Changes to a minibinder against a Sulfolobaceae DUF3211 protein

The target was a DUF3211 domain-containing protein from Sulfolobaceae.

Target sequence: MFVQAKVTISSPFEKDIILKLFSDQKFFFANFTPFTIINEESENVFYVYGEFYSLFSAFDVEARVRKYISSYVITYILIVQPGLIQGSYDNLIDRSFKGVSPKGNGKIVISMSQGSIEITIDYEGDKEKAIVNFIVKRMNKQIKNFDKIIQLERIKRHI

Starting binder: MDYTKDLNEEKKEIFDKIAGKVLKEFKEKGLDGKLKNIQKVLIKAIDDYEDEYGKQLPALVVVNSYKYLVSKLN

Structure prediction before any mutation:
């Protein structure tokens, strides 16, 4: 099943600043998604892990992510499947479940224009509604503090 | 049953905070143990925690807290 969601942010910051911060996958994923980066294979290829839940059940999501940047559009392509995170990296994850992790293909597209950021989240595969809804929920919670999150990072980086 | 036995120390602390907050609200407001009330109060406690600390709760804490609170209040 295919599911898509869109999230729009009204941004007071210059789009060059947003491009710099949101193309930093450690910043973007840590602040605006349920995922944590576990390791980086290269500048544009990395592995993420996230816990997705309701009150009744939970599941883990493992993904290999590839980043593309063109103009003011950042695209993160996610291949979701079990067993991507192994060895010493598995020790860094406090897994909640040892059940069957979902399989699927995801895409997060971040389009920046002056004053506006549009984030499109696509997913096809197992648990598609649960995955997309949980990502959107986490993103929306963080967006409530968007200006503060960006300002603090700019101060930290002297930009 | 010990709903914290599979939690590390950090997760046990979070579990205690969440479960304690829900139990306190039930006592203070005299709420009955219907599942709808447990779910509503627990969801609010989770949201408040995540807003305060700026990070997502561990999934095992959420699921185990719900099971524990159902066992205590329902």
């Amino acid at each position: 099943m295919f599911v898509q969601a869109k999230v729009t942010i009204s941004s007071p910051f210059e789009k060059d600043i947003i491009l710099k911060l949101f193309s930093d996958q450690k910043f973007f994923f840590a602040n605006f998604t349920p995922f944590t980066i576990i390791n980086e294979e290269s500048e544009n290829v990395f592995y993420v892990y996230g816990e997705f839940y309701s009150l009744f059940s939970a599941f883990d999501v493992e993904a290999r992510v590839r980043k593309y940047i063109s103009s003011y559009v950042i695209t993160y392509i996610l291949i979701v499947q079990p067993g991507l995170i192994q060895g010493s990296y598995d020790n860094l994850i406090d897994r909640s479940f040892k059940g069957v992790s979902p399989k699927g293909n995801g895409k997060i597209v971040i389009s920046m224009s002056q004053g506006s950021i549009e984030i499109t989240i696509d997913y096809e595969g197992d648990k598609e509604k649960a995955i997309v809804n949980f990502i959107v929920k986490r993103m929306n919670k963080q967006i409530k503090n968007f200006d503060k999150i960006i300002q603090l990072e700019r101060i930290k980086r002297h930009i | 049953m010990d709903y914290t036995k599979d939690l590390n120390e950090e997760k046990k602390e979070i579990f205690d905070k969440i479960a304690g907050k829900v139990l306190k609200e039930f006592k203070e407001k005299g709420l009955d143990g219907k599942l709808k009330n447990i779910q509503k109060v627990l969801i609010k406690a989770i949201d408040d925690y995540e807003d305060e600390y700026g990070k997502q709760l561990p999934a095992l804490v959420v699921v185990n807290s719900y099971k524990y609170l159902v066992s205590k209040l329902n």

All structures were computed, and every outcome came from a predicted score for the interface, with nothing measured.

The first step changed the binder's L to Y at position 42, I to M at 43, K to G at 55 and V to L at 63. It scored below the starting design, which remained the running best. Y42 and M43 still lay against target L55, and L63 reached target F56 as well as S57, but binder Q39 and V62 lost their hold on target L55. The larger side chains may have crowded that patch.

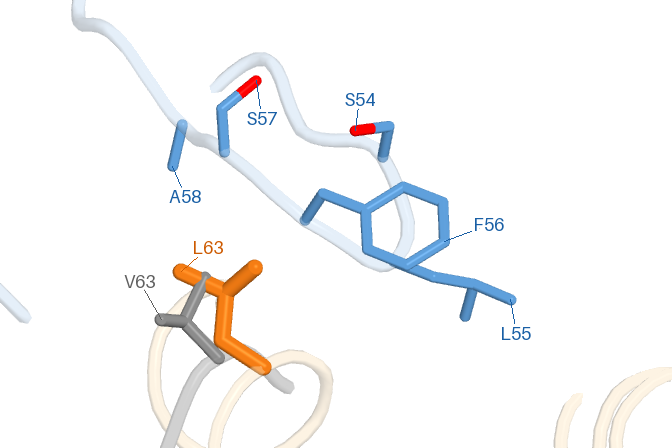
V to L at position 63 beside target L55, F56 and S57, with the old side chain gray, the new one orange and target residues blue. In every panel, a dashed line is a polar contact in that particular model; the description keeps to bonds found in a majority of the models.

Next came L to M at position 57 alone, which scored above the start and became the running best. Both side chains only grazed target Y53 from the binder's loop, so the contacts did not explain the gain.

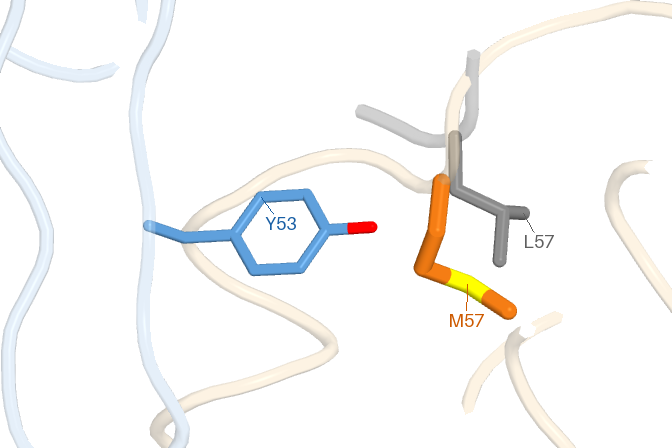
L to M at position 57, with target Y53.

K to S at position 34, I to T at 43 and Q to L at 56 together scored above the running best, and all were kept. Binder Q56 had hydrogen-bonded to the backbone of target E51 and rested on target Y53 and F134. Leucine gave up that bond and settled against target P34, F134 and R138, where two rings and an arginine's aliphatic stem plausibly suited a nonpolar partner. T43 had less contact with target L55 than the isoleucine had, and binder position 34 stayed out of the interface. The leucine was the likeliest contributor, though it was never tested alone.

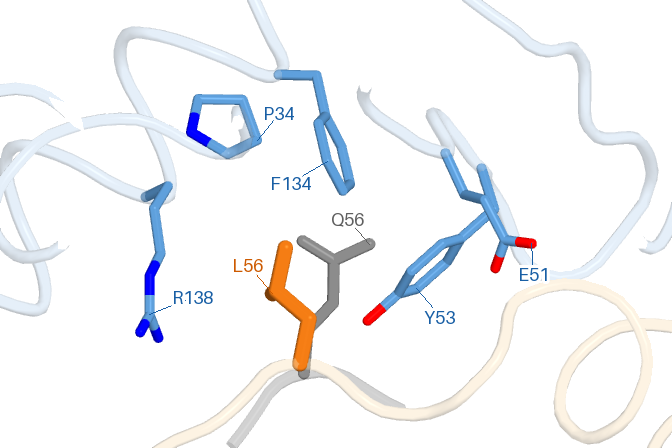
Q to L at position 56, with target P34, E51, Y53, F134 and R138.

The following step combined K to Q at position 11, Q to E at 39, L to K at 60 and V to I at 62. It scored far below the running best and could not be placed reliably on the target. Binder K11 had formed a salt bridge with target D94 and hydrogen bonds to that residue's backbone and to target S96. Glutamine could not supply the charge, while E39 and K60 put charges where neutral side chains had met target L55, F56 and S96. Any of these could have hurt.

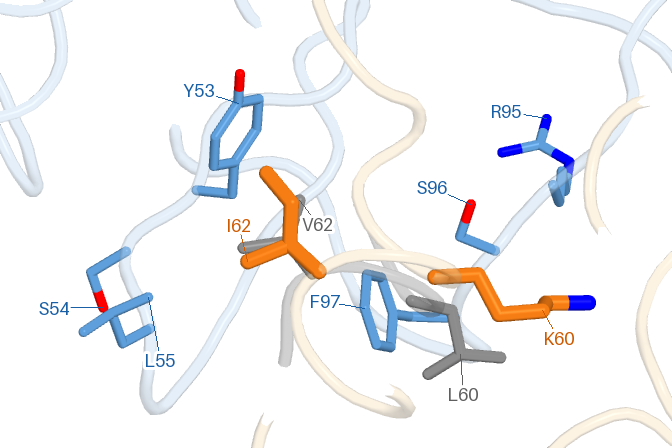
V to I at position 62 and L to K at 60, with target Y53, L55, S96 and F97.

With K to R at position 11, L to E at 42 and A to P at 59, the score fell far below the running best. R11 kept the salt bridge to target D94 but lost the lysine's hydrogen bonds. P59, having no amide hydrogen, lost the alanine's backbone bond to target E51, and E42 set a carboxylate against the nonpolar target L55. New salt bridges from binder D47 and D51 to target K137 and K144 evidently did not compensate.

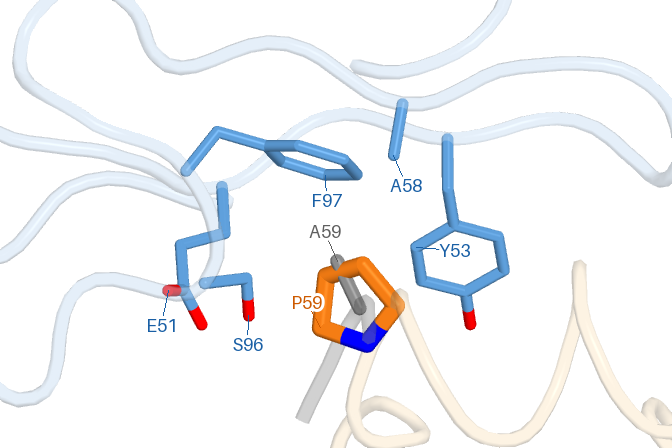
A to P at position 59, with target E51, Y53, S96 and F97.

Changing K to F at position 11, I to V at 46, V to Y at 63 and Y to W at 66 gave a design that scored far below the running best, with no dependable binding mode. Phenylalanine could not replace the lysine's polar bonds. Binder V63 had sat against target S57, and Y66 against target L55 and F56, where larger rings may not have fitted.

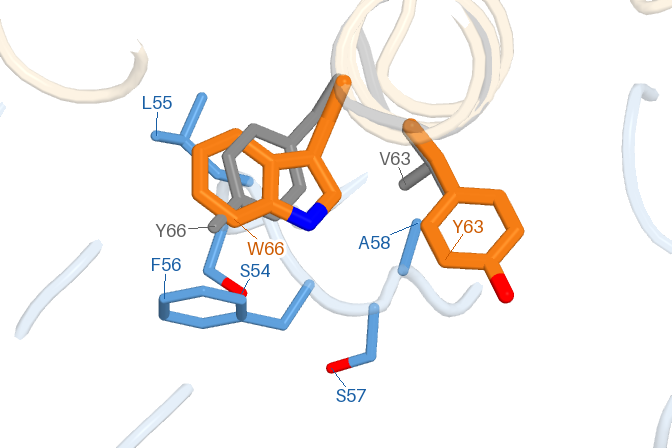
V to Y at position 63 and Y to W at 66, laid onto the earlier design's pose beside target L55, F56 and S57.

Then came K to S at position 11, L to K at 42, I to L at 46 and A to L at 59. This variant scored far below the running best, and its placement was uncertain. It removed the charge facing target D94, added one beside target L55, and enlarged an alanine that had nestled among target E51, Y53 and F97. Their effects could not be separated.

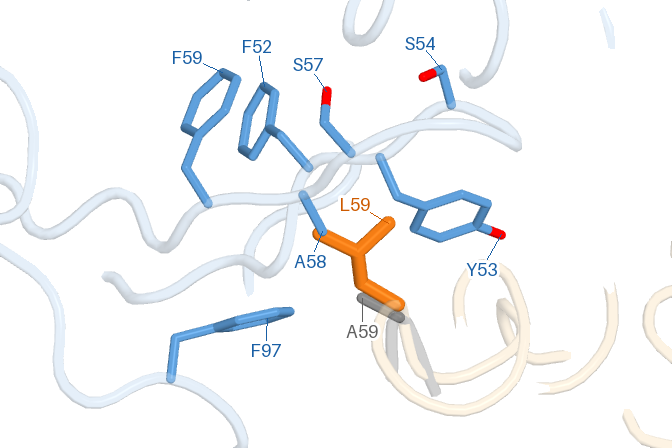
A to L at position 59, laid onto the earlier design's pose near target Y53, A58 and F97.

On its own, E to L at position 10 scored far below the running best. Neither side chain made lasting contact with the target, although binder L60 lost its contact with target S96. That hardly accounted for so large a drop.

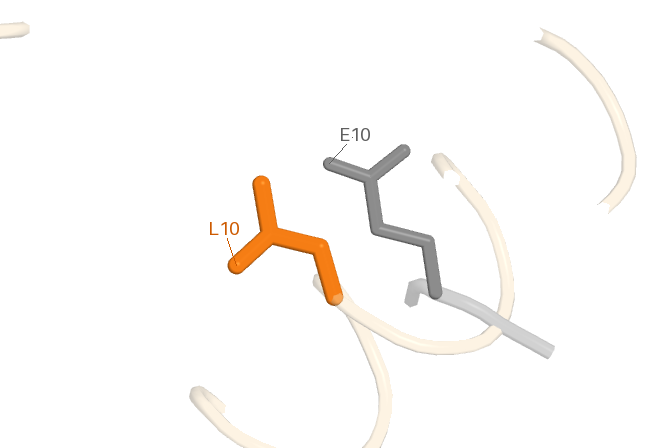
E to L at position 10, with no target residue close enough to draw.

A step with K to L at position 11, E to Y at 50 and L to M at 56 scored far below the running best and yielded no trustworthy complex. Binder E50 had hydrogen-bonded to target Y53 and paired with target K141. Replacing it along with K11 removed two charged anchors, which may have mattered more than the conservative change at 56.

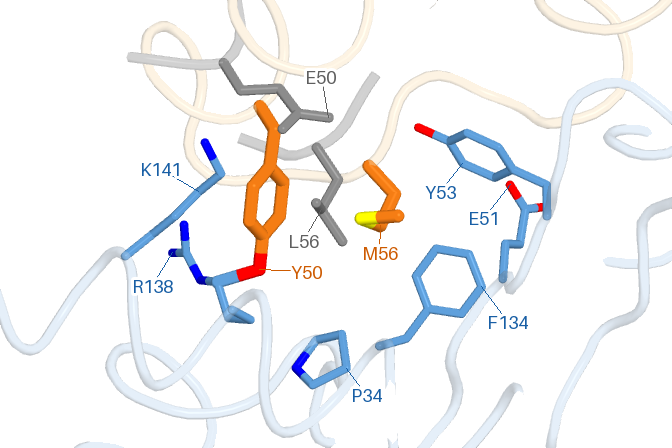
L to M at position 56 and E to Y at 50, with target P34, Y53, F134, R138 and K141.

The single change of A to W at position 59 put the score far below the running best, and the binder no longer had a clear position on the target. The alanine had fitted against target E51, Y53 and F97 while its backbone bonded to E51. So close an approach probably left no room for an indole ring.

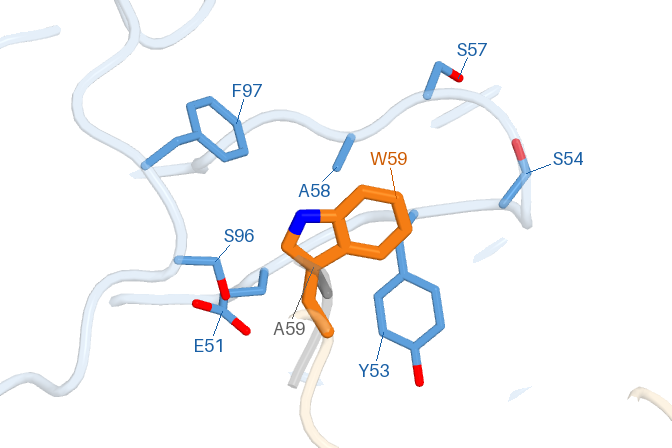
A to W at position 59, with target E51, Y53 and F97.

A to V at position 19, D to S at 32 and S to D at 71 scored about level with the running best and were not adopted. None of these positions engaged the target steadily, before or after.

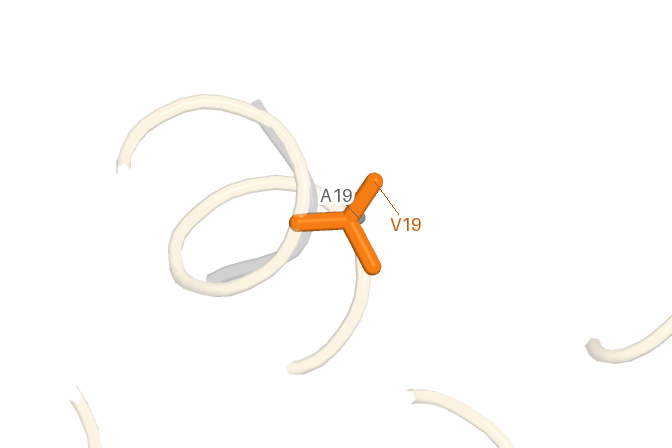
A to V at position 19, with no target residue near enough to show.

The next variant carried D to Y at position 47, G to A at 54, P to D at 58 and L to Y at 60. It scored far below the running best, without a reliable docking. Binder D47 had been salt-bridged to target K141, and P58 had brushed target E51, which an aspartate might repel. Replacing glycine and proline may also have reshaped the binder's loop, while tyrosine added bulk where L60 had met target S96.

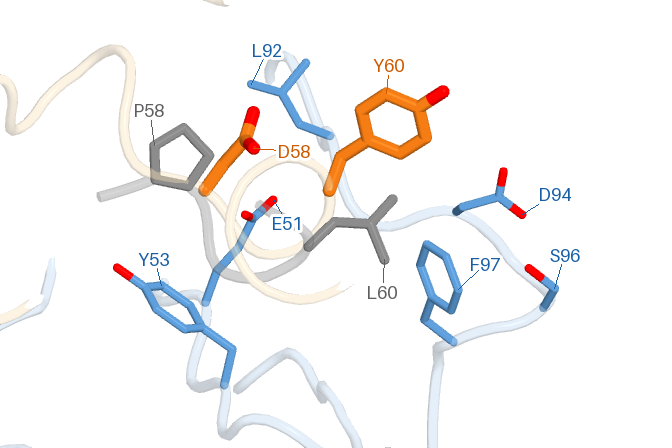
L to Y at position 60 and P to D at 58, with target E51, D94, S96 and F97.

After E to K at position 50, K to H at 55 and L to Q at 56, the design scored far below the running best and its pose was unresolved. Glutamine at 56 had been tolerated in the starting design, so suspicion fell more on K50, which put a positive charge where glutamate had paired with target K141.

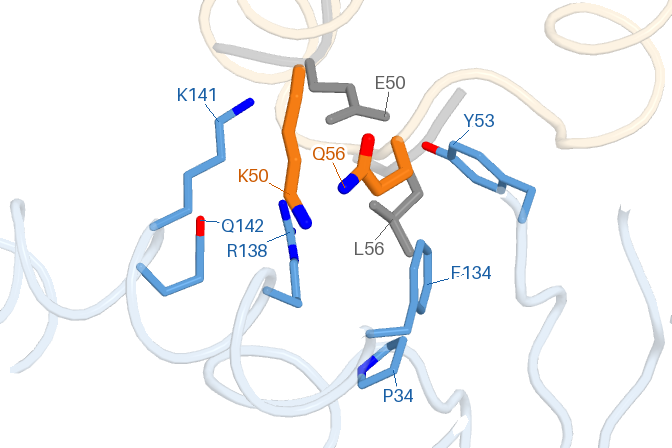
L to Q at position 56 and E to K at 50, laid onto the earlier design's pose by target Y53, F134, R138 and K141.

Another step joined E to L at position 10, A to V at 19, D to S at 32 and Y to K at the binder's position 53. It scored above the running best, and all four were carried forward. None made steady target contact, and binder D47 lost its backbone bond to target K141, so the contacts offered no explanation. L10 had done badly alone, and V19 and S32 had been part of a neutral step. Only K53 was new, but its effect could not be told apart from that of the combination.

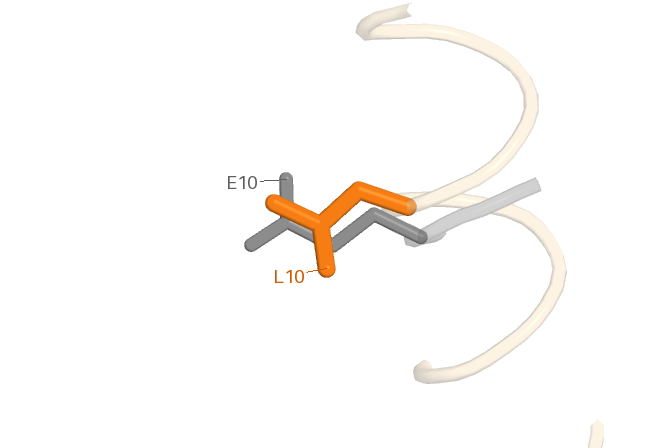
E to L at position 10, with no target residue within drawing range.

L to S at position 60, made alone, scored below the new running best. The leucine had covered target S96 and F97, whereas serine touched only F97, and binder K11 lost its salt bridge to target D94. The leucine's bulk may have helped seat this target loop against the binder.

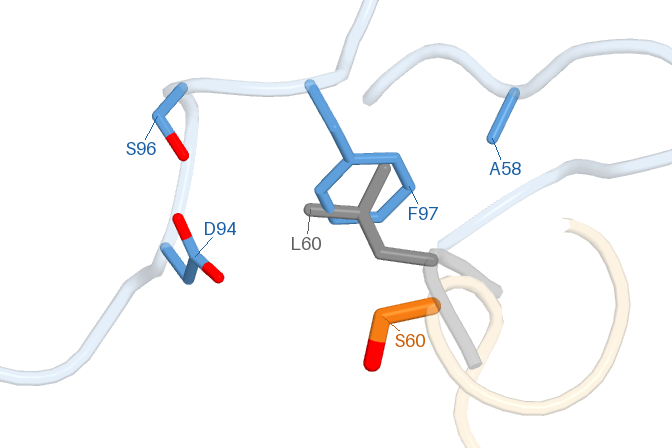
L to S at position 60, with target D94, S96 and F97.

Together, I to N at position 46, E to Q at 50 and L to F at 60 scored far below the running best and left the binding mode undefined. Glutamine could not keep the salt bridge to target K141, and phenylalanine may have fitted poorly against target S96 and F97. Binder I46 had only skimmed target Y53 and L55, so any harm from asparagine might have arisen within the binder's own fold.

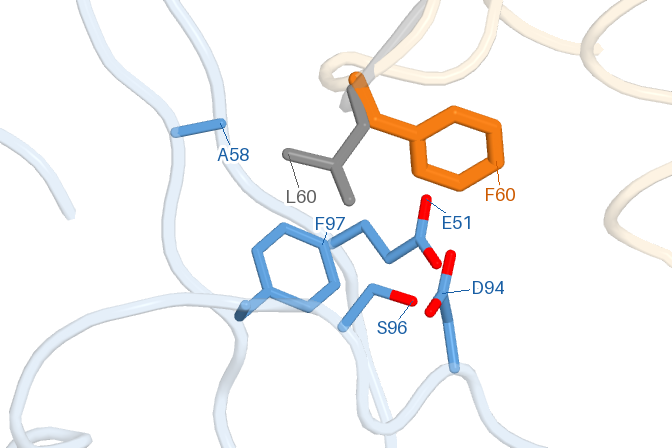
L to F at position 60, laid onto the earlier design's pose near target D94, S96 and F97.

For I to F at position 46, A to M at 59 and L to E at 60, the score was far below the running best, and no convincing complex emerged. Binder A59 and L60 had both leaned on target F97, where a long side chain and a carboxylate were plausibly too large and too polar, respectively.

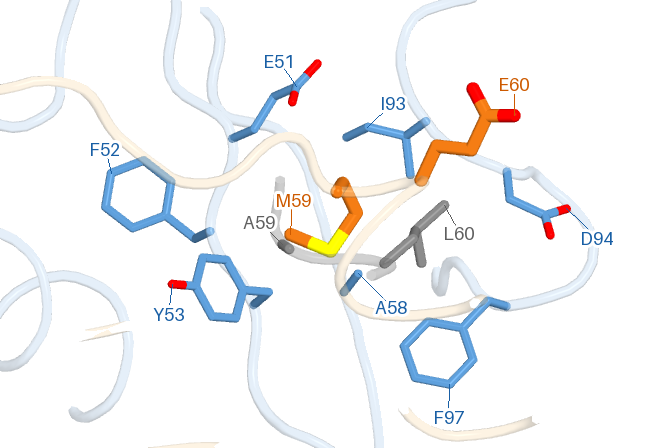
A to M at position 59 and L to E at 60, with target E51, Y53, D94 and F97.

K to W at position 55, A to H at 59 and L to E at 60 scored far below the running best, with the binder's placement in doubt. Binder K55 had made only glancing contact with target R138. The likelier problems were a ring in the alanine's place by target Y53 and an acid in the leucine's place on target F97.

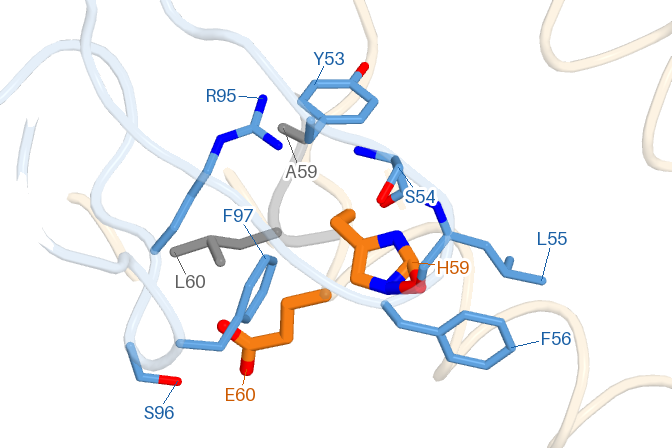
A to H at position 59 and L to E at 60, with target Y53, S96 and F97.

K to E at position 5 scored much the same as the running best and was not kept. Neither residue held a contact with the target. Binder K11 regained its hydrogen bond to target S96, and binder D47 its backbone bond to target K141, without evident benefit.

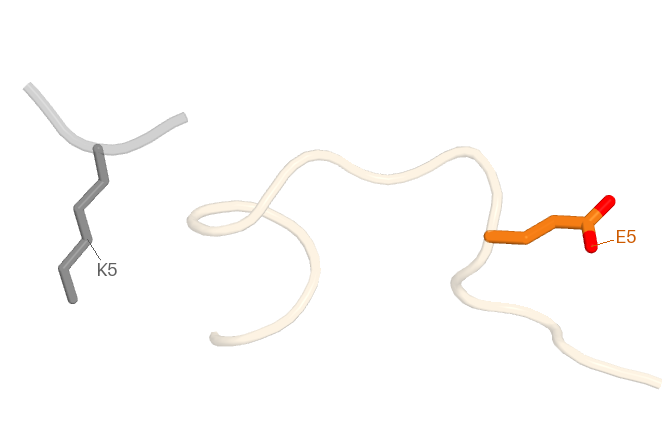
K to E at position 5, with the old binder laid onto the new pose and no target residue close enough to draw.

The best design overall scored far above the start and had a confidently predicted interface. It carried E to L at position 10, A to V at 19, D to S at 32, K to S at 34, I to T at 43, Y to K at 53, Q to L at 56 and L to M at 57.

Final binder: MDYTKDLNELKKEIFDKIVGKVLKEFKEKGLSGSLKNIQKVLTKAIDDYEDEKGKLMPALVVVNSYKYLVSKLN

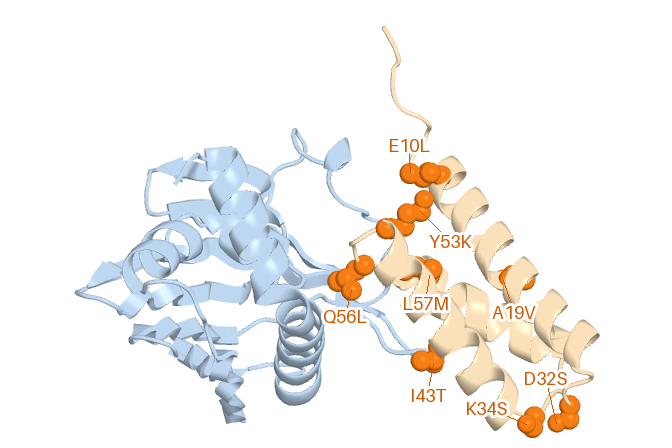
The whole final complex, with the target pale blue, the binder pale orange and side chains that differ from the start as orange spheres.

The predictions favored a binder that surrounded target Y53 and the loop from L55 to S57 with uncharged, mostly nonpolar side chains, here Q39, L42, V62, V63 and Y66. They favored a small residue at binder position 59 with its backbone free to bond to target E51, leucine at 60 against target S96 and F97, and probably leucine at 56 against target P34, F134 and R138. Complementary charges completed the interface, with binder K11 facing target D94 and binder E50 and D51 facing target K141.

The clearest things to avoid at the modelled interface, each shown by a single change, were a bulky ring at 59 and a small polar residue at 60. Combined changes also argued, less directly, against replacing binder K11 or E50, putting charges at 39, 42 or 60, and enlarging the side chains around target L55 and F56. Positions outside the interface also moved the predictions in both directions, so changes there could not be assumed harmless.